Researcher: A tryptophan on a strand stands out at this site on the HMA domain-containing protein from Leisingera sp. ANG-M7.

The target sequence: MSIVGWRPGVRTIDLINKVKDLKSCRLGVAKREVDLLLASGDFQIGFEIDADDWEEVVRELNSIGVDVEISEGN

The starting antibody Fv: VH: EVQLVESGPALVKPTQTLTLTCSFSGFSVSDSRVSVSWIRQPPGKALEWLALIANVDGNDYITYSSSLKTRLTISKDTSKSQVVLTMTNMDPVDTATYYCARSYAEGENGRVGMDLWGRGTLVTVSS VL: QPVLTQPPSASGTPGQRVTISCSGSSSNIGSNSVSWYQQVPGTAPKLLIYGNSNRLSGVPDRFSGSKSATSASLAISGLQSEDEADYYCAARDSSEDGDYVFGGGTKLTVL

Backbone model:
Amino acid sequence: MSIVGWRPGVRTIDLINKVKDLKSCRLGVAKREVDLLLASGDFQIGFEIDADDWEEVVRELNSIGVDVEISEGN
Amino acid sequence: EVQLVESGPALVKPTQTLTLTCSFSGFSVSDSRVSVSWIRQPPGKALEWLALIANVDGNDYITYSSSLKTRLTISKDTSKSQVVLTMTNMDPVDTATYYCARSYAEGENGRVGMDLWGRGTLVTVSS
Amino acid sequence: QPVLTQPPSASGTPGQRVTISCSGSSSNIGSNSVSWYQQVPGTAPKLLIYGNSNRLSGVPDRFSGSKSATSASLAISGLQSEDEADYYCAARDSSEDGDYVFGGGTKLTVL
């Protein structure tokens, strides 16, 4: 699963915290990736997700104001 | 009309600091949809990205090429519609055409790549 | 050496289809979107394709881009003499610095 874009009104702090949790990374890493996503259109935030959880995660990310794509077999 | 123009010295001596200015019109670097990058191209060689500056949440976001980051500083002056790149300790291998370029987010598709480039400015590093 | 590998040259005759490959890694093309730039000798690069396959407004539909795994391809159908140029692929790398990486470029000759 990858965060591939953002919409006006994206809740940046919520996104940073969600990325930190999804990737199990340090806050500084999550902030750097979110900042690059917001600063450029050619960066994507990729993470692995349990097949049972993906629909809820998509809804959460969409509500925060970002677009996601689901990739299979990577 | 949207335009970017690079300016700076045509000739620099080894060890000197290069300062390049990107002057632009038709957009603002305070716009969260805009980023400005610097790219160089040695004569007859490939393109090399140097740096990016953007506005993220009302603050400057800056990133540099990992191989050159200790030599580079990028800044912006929104009131003058300018972005400035400084590169320290110039060497003959840094001889290249230097470009500034804009990336712009458009609607729901996110940013379009570097959709607008300046004409470039040749910088020769020679003693 | 460039992070993204392209053939140094390609050629075709008018009306043919030509493809230009771009090979990267999981941290760049595998994770991030690919752009393609055209550079006519003596001029600045121009963006053709962004987001793997989206044509910039004004780019003829005979230019198309695609991506599979860690590789990308630019295809030019109905080749024309004005297509003679250098072509660069590019992608963001997911490294800590977020480097934007270009391919080494492909010189396309129209015979």
């Amino acid at each position: 699963m990858s965060i591939v874009g953002w919409r006006p009104g994206v809740r940046t702090i919520d996104l940073i915290n969600k990325v930190k949790d999804l990737k199990s990374c340090r806050l500084g890493v999550a902030k750097r990736e979110v900042d690059l996503l917001l600063a450029s259109g050619d960066f994507q935030i990729g993470f692995e997700i349990d097949a049972d959880d993906w629909e809820e995660v998509v809804r959460e990310l969409n509500s925060i104001g970002v677009d996601v794509e689901i990739s299979e077999g990577n | 009309e949207v335009q970017l123009v690079e300016s700076g010295p045509a000739l620099v001596k080894p060890t000197q600091t290069l300062t390049l200015t990107c002057s632009f019109s038709g957009f603002s670097v305070s716009d969260s949809r805009v980023s400005v990058s610097w790219i160089r191209q040695p004569p007859g060689k490939a393109l090399e990205w140097l740096a990016l500056i953007a506005n993220v949440d009302g603050n400057d976001y800056i990133t540099y090429s990992s191989s050159l980051k200790t030599r580079l500083t990028i800044s912006k002056d929104t009131s003058k519609s300018q972005v400035v790149l400084t590169m320290t300790n110039m060497d003959p291998v840094d001889t290249a055409t230097y470009y500034c370029a804009r990336s712009y987010a458009e609607g729901e598709n996110g940013r379009v790549g570097m959709d607008l480039w300046g004409r470039g400015t040749l910088v020769t590093v020679s003693s | 050496q460039p992070v993204l590998t392209q053939p140094p040259s390609a050629s075709g005759t008018p009306g043919q289809r030509v493809t230009i490959s771009c090979s990267g890694s999981s941290s760049n093309i595998g994770s991030n979107s690919v752009s393609w730039y055209q550079q006519v000798p003596g001029t600045a690069p121009k963006l053709l394709i962004y987001g793997n396959s989206n044509r910039l407004s004004g780019v003829p539909d005979r230019f198309s881009g695609s991506k599979s795994a860690t590789s990308a391809s630019l295809a030019i159908s109905g080749l024309q003499s004005e297509d003679e140029a250098d072509y660069y692929c590019a992608a963001r790398d997911s490294s800590e610095d977020g480097d934007y990486v270009f391919g080494g470029g492909t010189k396309l000759t129209v015979l």

Numbering is sequential along each chain. How do they meet?

Modeller: Every structure and effect on binding here comes from computation, with nothing measured. Heavy Ala54, Val56 and Tyr61 cover a helical target patch of Asp35, Leu36, Leu38 and Ala39. Light Asn32, Arg92 and Tyr100 meet the target loop from Asp42 to Gln44, with Arg92 forming a salt bridge to Asp42.

Researcher: What comes of heavy Ser32→Val/heavy Tyr61→Lys/light Ser33→Tyr?

Modeller: Heavy Tyr61 rests on target Asp35, Leu36 and Ala39, while both serines only graze the target. Computed binding goes down sharply, and no reliable pose emerges. Lysine may cover the helix poorly, but any of the changes could be responsible.

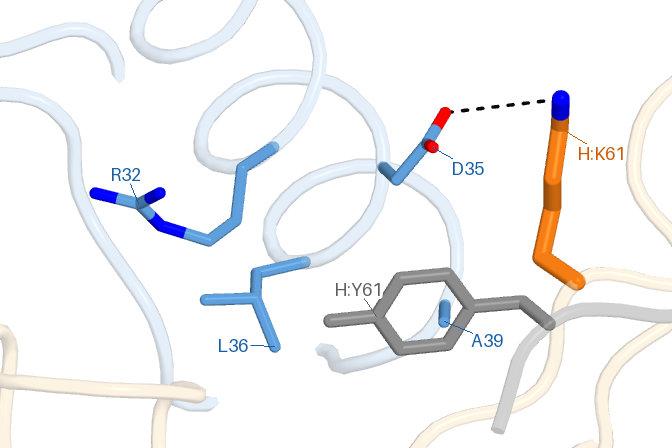
Heavy Tyr61→Lys, old side chain gray and new orange, with target Arg32, Asp35, Leu36 and Ala39 in blue. The close-ups each come from a single predicted structure, whose polar contacts are dashed; the text follows the consensus of the predictions, so the two can differ.

Researcher: And heavy Ala105→Pro/Glu106→Gly/Val112→Ala, in CDR-H3?

Modeller: None of the original residues keeps steady contact. The variant is predicted to bind better and becomes the incumbent, the design that further changes build on. Heavy Pro105 lies against target Ala39 and Ser40, the glycine and alanine brush the target, and light Ser33 gains a backbone hydrogen bond with target Asp42. Together the changes may reshape the loop to fit.

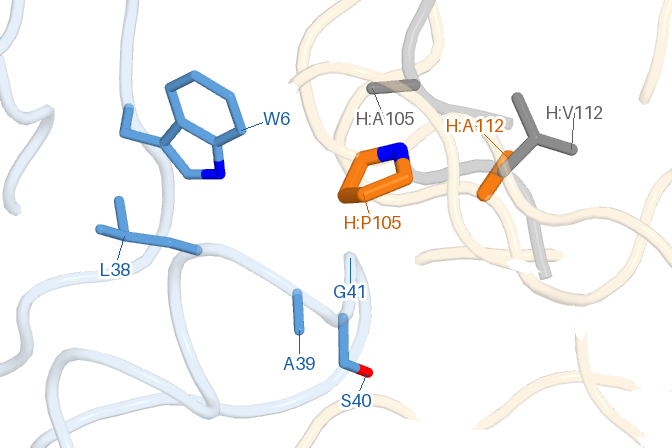
Heavy Ala105→Pro/Val112→Ala with target Trp6 and Leu38 through Gly41.

Researcher: What about heavy Arg111→Gly/light Asn32→Gly/light Ser33→Asp?

Modeller: Heavy Arg111 has no stable partner. Light Asn32 touches target Phe43 and hydrogen-bonds to the Gln44 backbone, while light Ser33 bonds to target Asp42. This is expected to be a much weaker binder, with no dependable placement. Glycine removes the asparagine's contacting side chain, and aspartate may repel Asp42.

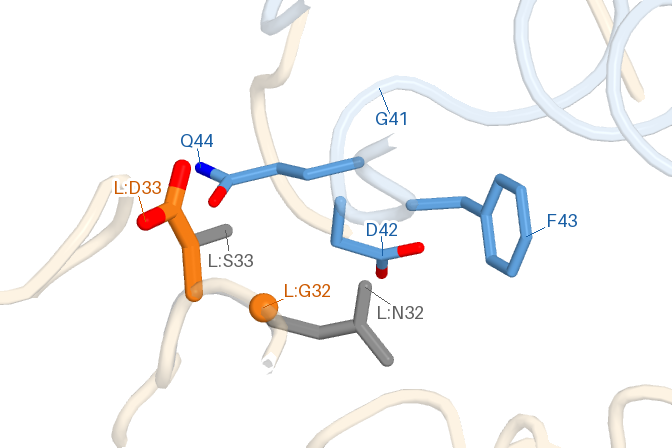
Light Asn32→Gly/Ser33→Asp, overlaid on the earlier pose, with target Gly41 through Gln44.

Researcher: How does heavy Arg33→Lys/Arg111→Leu fare?

Modeller: Heavy Arg33 skims target Trp6 and Pro8; heavy Arg111 holds nothing steadily. Computed binding goes down. Neither replacement keeps a contact, and so small a loss does not clearly explain the result.

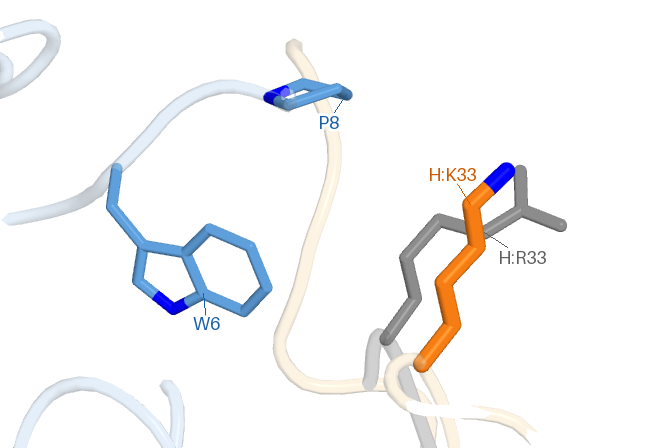
Heavy Arg33→Lys with target Trp6 and Pro8.

Researcher: And heavy Ala54→Val/light Ser33→Glu?

Modeller: The alanine sits against target Ala39, and the serine's backbone bonds to target Asp42. The pair is predicted to bind far worse, leaving the pose uncertain. Valine may crowd the helix, or an acid near Asp42 may again be unwelcome.

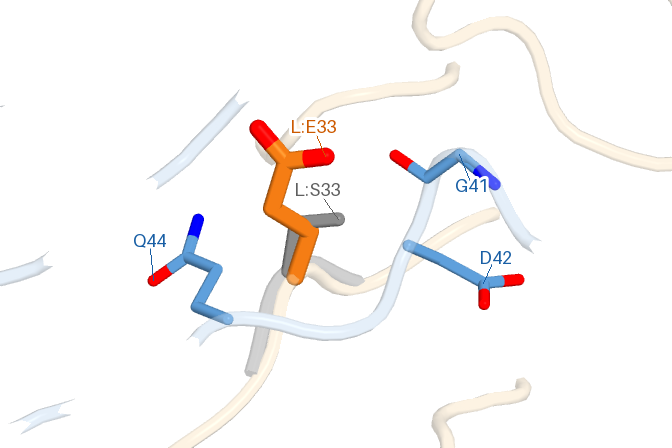
Light Ser33→Glu, overlaid on the earlier pose, with target Gly41, Asp42 and Gln44.

Researcher: What happens with heavy Asp57→Asn/Tyr61→Met/Gly106→Met?

Modeller: The aspartate touches and hydrogen-bonds to target Thr12, the tyrosine covers the helix, and the glycine grazes target Trp6 and Pro8. A weaker binder is expected. Heavy Asn57 keeps only the hydrogen bond, Met61 retains the helix contacts, and Met106 finds no partner. Light Ser33 and Glu96 lose bonds to target Asp42 and Arg32, suggesting that the disturbance spreads across the interface.

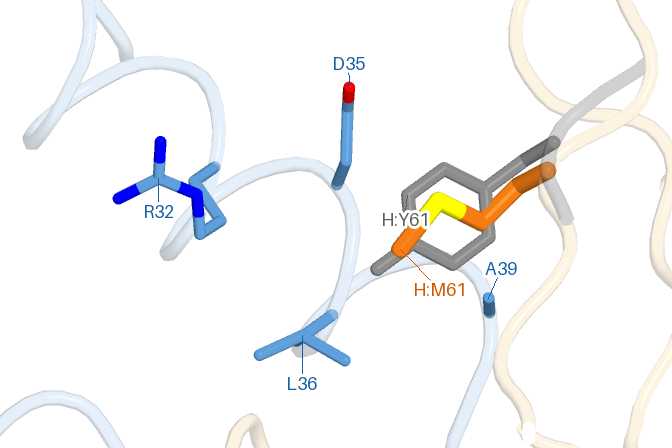
Heavy Tyr61→Met with target Arg32, Asp35, Leu36 and Ala39.

Researcher: What does light Tyr100→Val do?

Modeller: This CDR-L3 tyrosine leans on target Asp42. With valine, the design is predicted to bind worse. That contact disappears, as does light Glu96's bond to target Arg32, although light Arg92 reaches target Ser40. Valine is probably too short for the space.

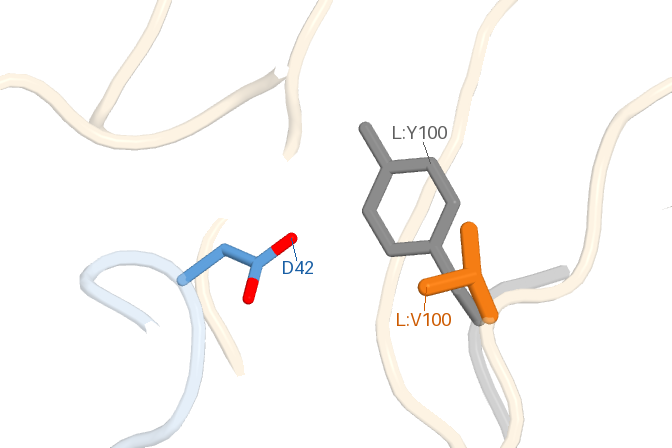
Light Tyr100→Val with target Asp42.

Researcher: And heavy Asn59→Ser?

Modeller: This CDR-H2 asparagine makes no lasting target contact. Computed binding is about level, so the incumbent stays. Light Glu96 gains packing against target Arg32, but the serine also stays clear of the target, which may explain the tolerance.

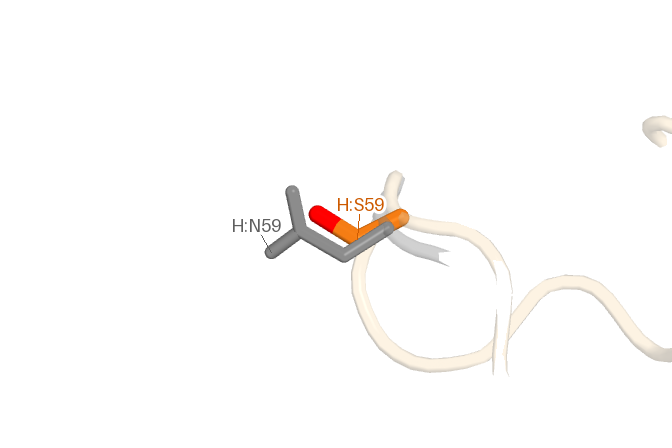
Heavy Asn59→Ser, with no target residue near enough to draw.

Researcher: How about light Tyr100→Asp?

Modeller: It replaces the ring resting on target Asp42. Computed binding goes down steeply, and no convincing pose remains. Repulsion between neighbouring carboxylates is a likely cause, along with lost bulk.

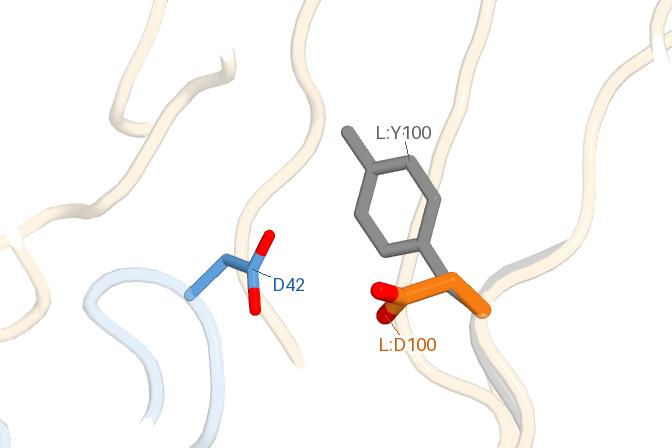
Light Tyr100→Asp, overlaid on the earlier pose, with target Asp42.

Researcher: What of heavy Gly106→Tyr/heavy Ala112→Pro/light Tyr100→Arg?

Modeller: The glycine brushes target Trp6 and Pro8, the alanine brushes Gly41, and the tyrosine meets Asp42. This trial is predicted to bind much worse and cannot be placed reliably. Arginine might complement Asp42, but proline could distort CDR-H3, and their effects cannot be separated.

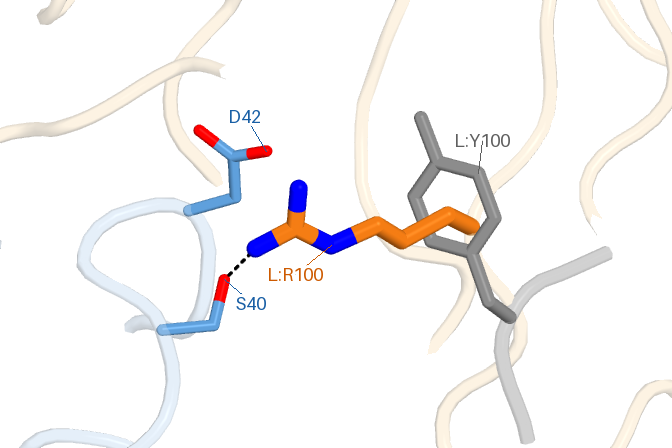
Light Tyr100→Arg with target Ser40 and Asp42.

Researcher: And heavy Asn59→Ser/light Ser53→Asn?

Modeller: Neither original residue steadily touches the target. The result is expected to be a stronger binder, and both changes enter the incumbent. Neither new residue makes steady contact, and light Ser33 loses its backbone bond to target Asp42, so contacts do not explain the gain. Since the heavy change was neutral alone, the CDR-L2 asparagine or the combination probably matters.

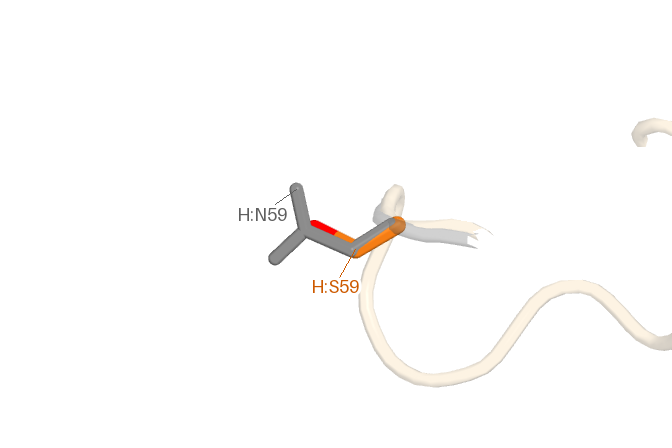
Heavy Asn59→Ser, with no target residue within drawing range.

Researcher: What follows from light Tyr100→Leu?

Modeller: The tyrosine still lies against target Asp42. Computed binding goes up, making this the incumbent. Leucine only grazes Asp42, but heavy Asn109 and Gly110 gain backbone-to-backbone hydrogen bonds with target Trp6, and heavy Pro105 reaches target Gly41. CDR-H2 gives up some packing on target Ala39 and Thr12. Leucine, longer than valine and smaller than tyrosine, may let CDR-H3 settle against the strand.

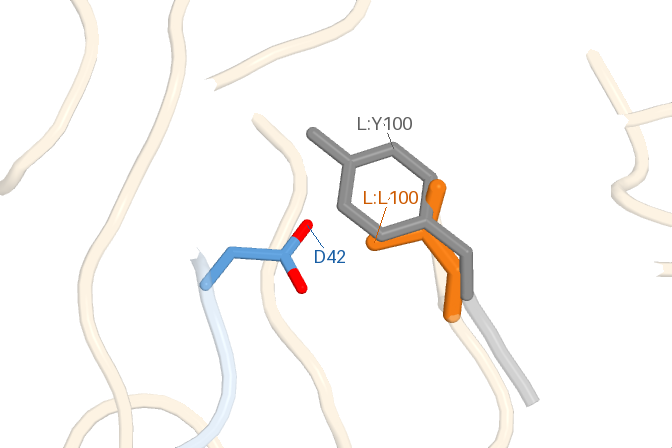
Light Tyr100→Leu with target Asp42.

Researcher: How does heavy Tyr61→Ile/Gly106→Phe compare?

Modeller: The tyrosine now covers target Asp35 and Leu36, and the glycine skims Trp6. The variant is predicted to bind far worse. Isoleucine meets target Asp35, Leu38 and Ala39, and phenylalanine meets Trp6. However, heavy Pro105 leaves target Trp6 and Ser40, and heavy Asp57 loses its bond to target Thr12. The new packing seems to displace more useful contacts.

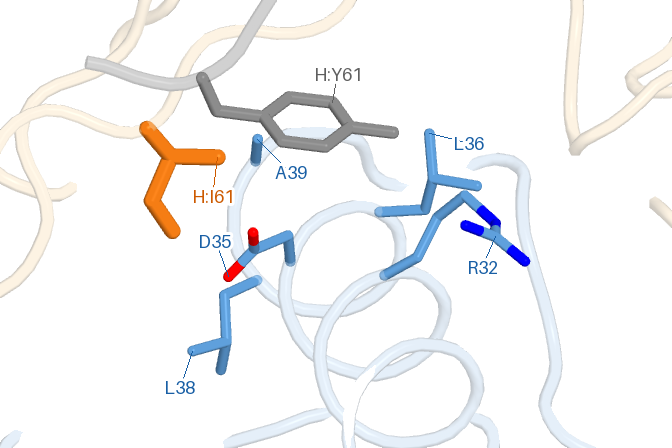
Heavy Tyr61→Ile with target Arg32, Asp35, Leu36, Leu38 and Ala39.

Researcher: And heavy Ser35→Asn/light Ser31→Asn?

Modeller: Heavy Ser35 hydrogen-bonds to the backbone of target Ala39; light Ser31 brushes target Gln44. A much weaker binder is expected. Both asparagines preserve those contacts, yet heavy Pro105 loses target Ser40 and Gly41, and heavy Asn109 loses its bond to target Trp6. The added bulk may nudge CDR-H3 away.

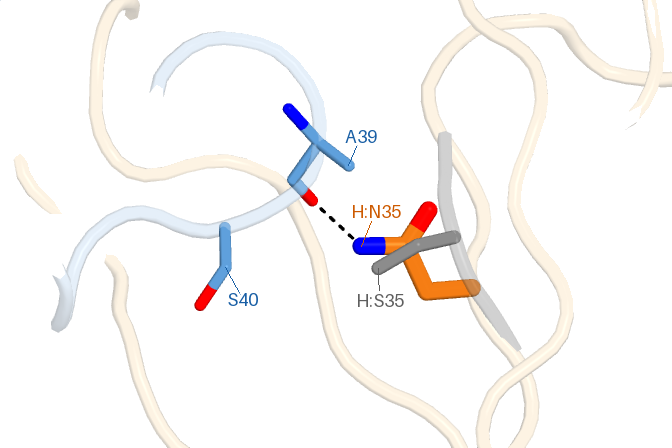
Heavy Ser35→Asn with target Ala39 and Ser40.

Researcher: What about light Leu100→Ser?

Modeller: Leucine has only a glancing contact with target Asp42. Computed binding goes down a long way. Serine grazes Asp42 too, but both backbone bonds to target Trp6 vanish and CDR-H2 regains its earlier packing. This suggests that leucine works indirectly, supporting CDR-H3 with its hydrophobic bulk.

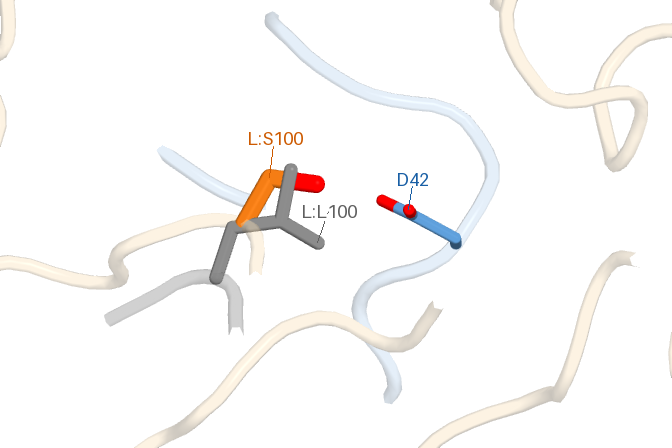
Light Leu100→Ser with target Asp42.

Researcher: What happens with heavy Gly106→Tyr/heavy Arg111→Lys/light Ser94→Trp?

Modeller: The glycine skims target Trp6, the arginine now forms a salt bridge with target Asp67, and the serine skims target Phe43. This design is predicted to bind much worse. Tyrosine covers target Val4 through Trp6, and tryptophan reaches target Arg32, Glu33, Leu36 and Phe43. But the pose shifts, and the salt bridge and the bond to target Thr12 are lost. The large rings may force a poorer overall fit.

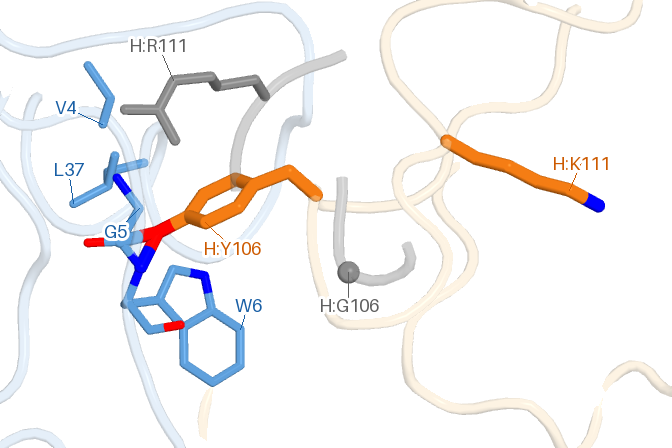
Heavy Gly106→Tyr/Arg111→Lys, the old binder overlaid on the new pose, with target Val4, Gly5, Trp6 and Leu37.

Researcher: And heavy Arg33→Phe/Gly110→Leu?

Modeller: Both engage target Trp6, arginine by packing and glycine through its backbone. Computed binding goes down heavily. Phenylalanine touches target Trp6 and Leu38, but leucine merely brushes Trp6, and both backbone bonds and the bridge to target Asp67 disappear. The loop may need glycine's flexibility.

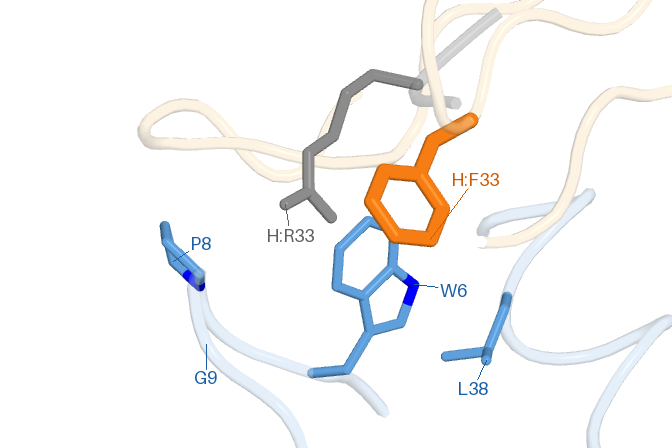
Heavy Arg33→Phe with target Trp6, Pro8, Gly9 and Leu38.

Researcher: What does heavy Gly110→Tyr do?

Modeller: It replaces that same glycine bonded to target Trp6. The variant is expected to be a far weaker binder. Tyrosine just grazes target Val4, both backbone bonds go, and heavy Pro105 loses target Trp6 and Gly41. This isolated change suggests that a bulky side chain here keeps the loop off the strand.

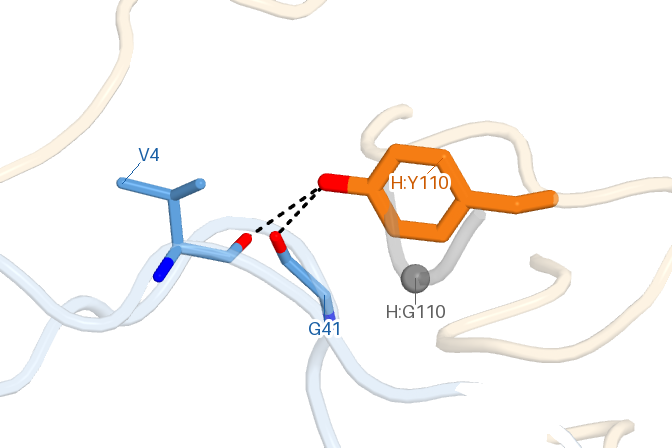
Heavy Gly110→Tyr, the old binder overlaid on the new pose, with target Val4 and Gly41.

Researcher: Which design comes out best overall?

Modeller: The one carrying heavy Asn59→Ser/Ala105→Pro/Glu106→Gly/Val112→Ala and light Ser53→Asn/Tyr100→Leu. It is predicted to bind far better than the start, with a confidently modelled interface.

Its sequence: VH: EVQLVESGPALVKPTQTLTLTCSFSGFSVSDSRVSVSWIRQPPGKALEWLALIANVDGSDYITYSSSLKTRLTISKDTSKSQVVLTMTNMDPVDTATYYCARSYPGGENGRAGMDLWGRGTLVTVSS VL: QPVLTQPPSASGTPGQRVTISCSGSSSNIGSNSVSWYQQVPGTAPKLLIYGNNNRLSGVPDRFSGSKSATSASLAISGLQSEDEADYYCAARDSSEDGDLVFGGGTKLTVL

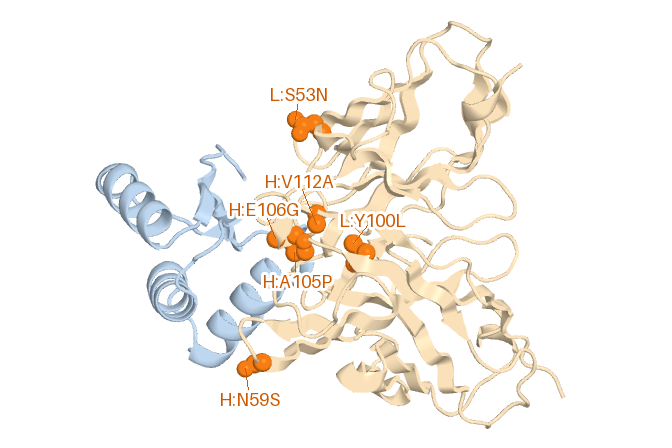
The final complex, target pale blue and binder pale orange, with side chains that differ from the start as orange spheres.

Researcher: So what does this target want from a binder?

Modeller: The predictions favor a CDR-H3 lying close against target Trp6, with backbone bonds from heavy Asn109 and Gly110 and packing from heavy Pro105, helped by Arg33 of CDR-H1. They favor arginines at heavy 111 and light 92, opposite target Asp67 and Asp42. Heavy Val56 and aromatic Tyr61 cover the helix, while small polar residues supply hydrogen bonds: heavy Ser35 and Asp57 to target Ala39 and Thr12, and light Asn32 and Ser33 to target Gln44 and Asp42. At light 100, leucine does best of those tried.

They disfavor bulk at heavy 110 and short or acidic residues at light 100. Large residues at heavy 106, replacements for heavy Tyr61 and acids at light 33 also look risky, though those appear only in combined changes. Extra side-chain packing is not expected to pay when it costs the backbone fit along the target strand.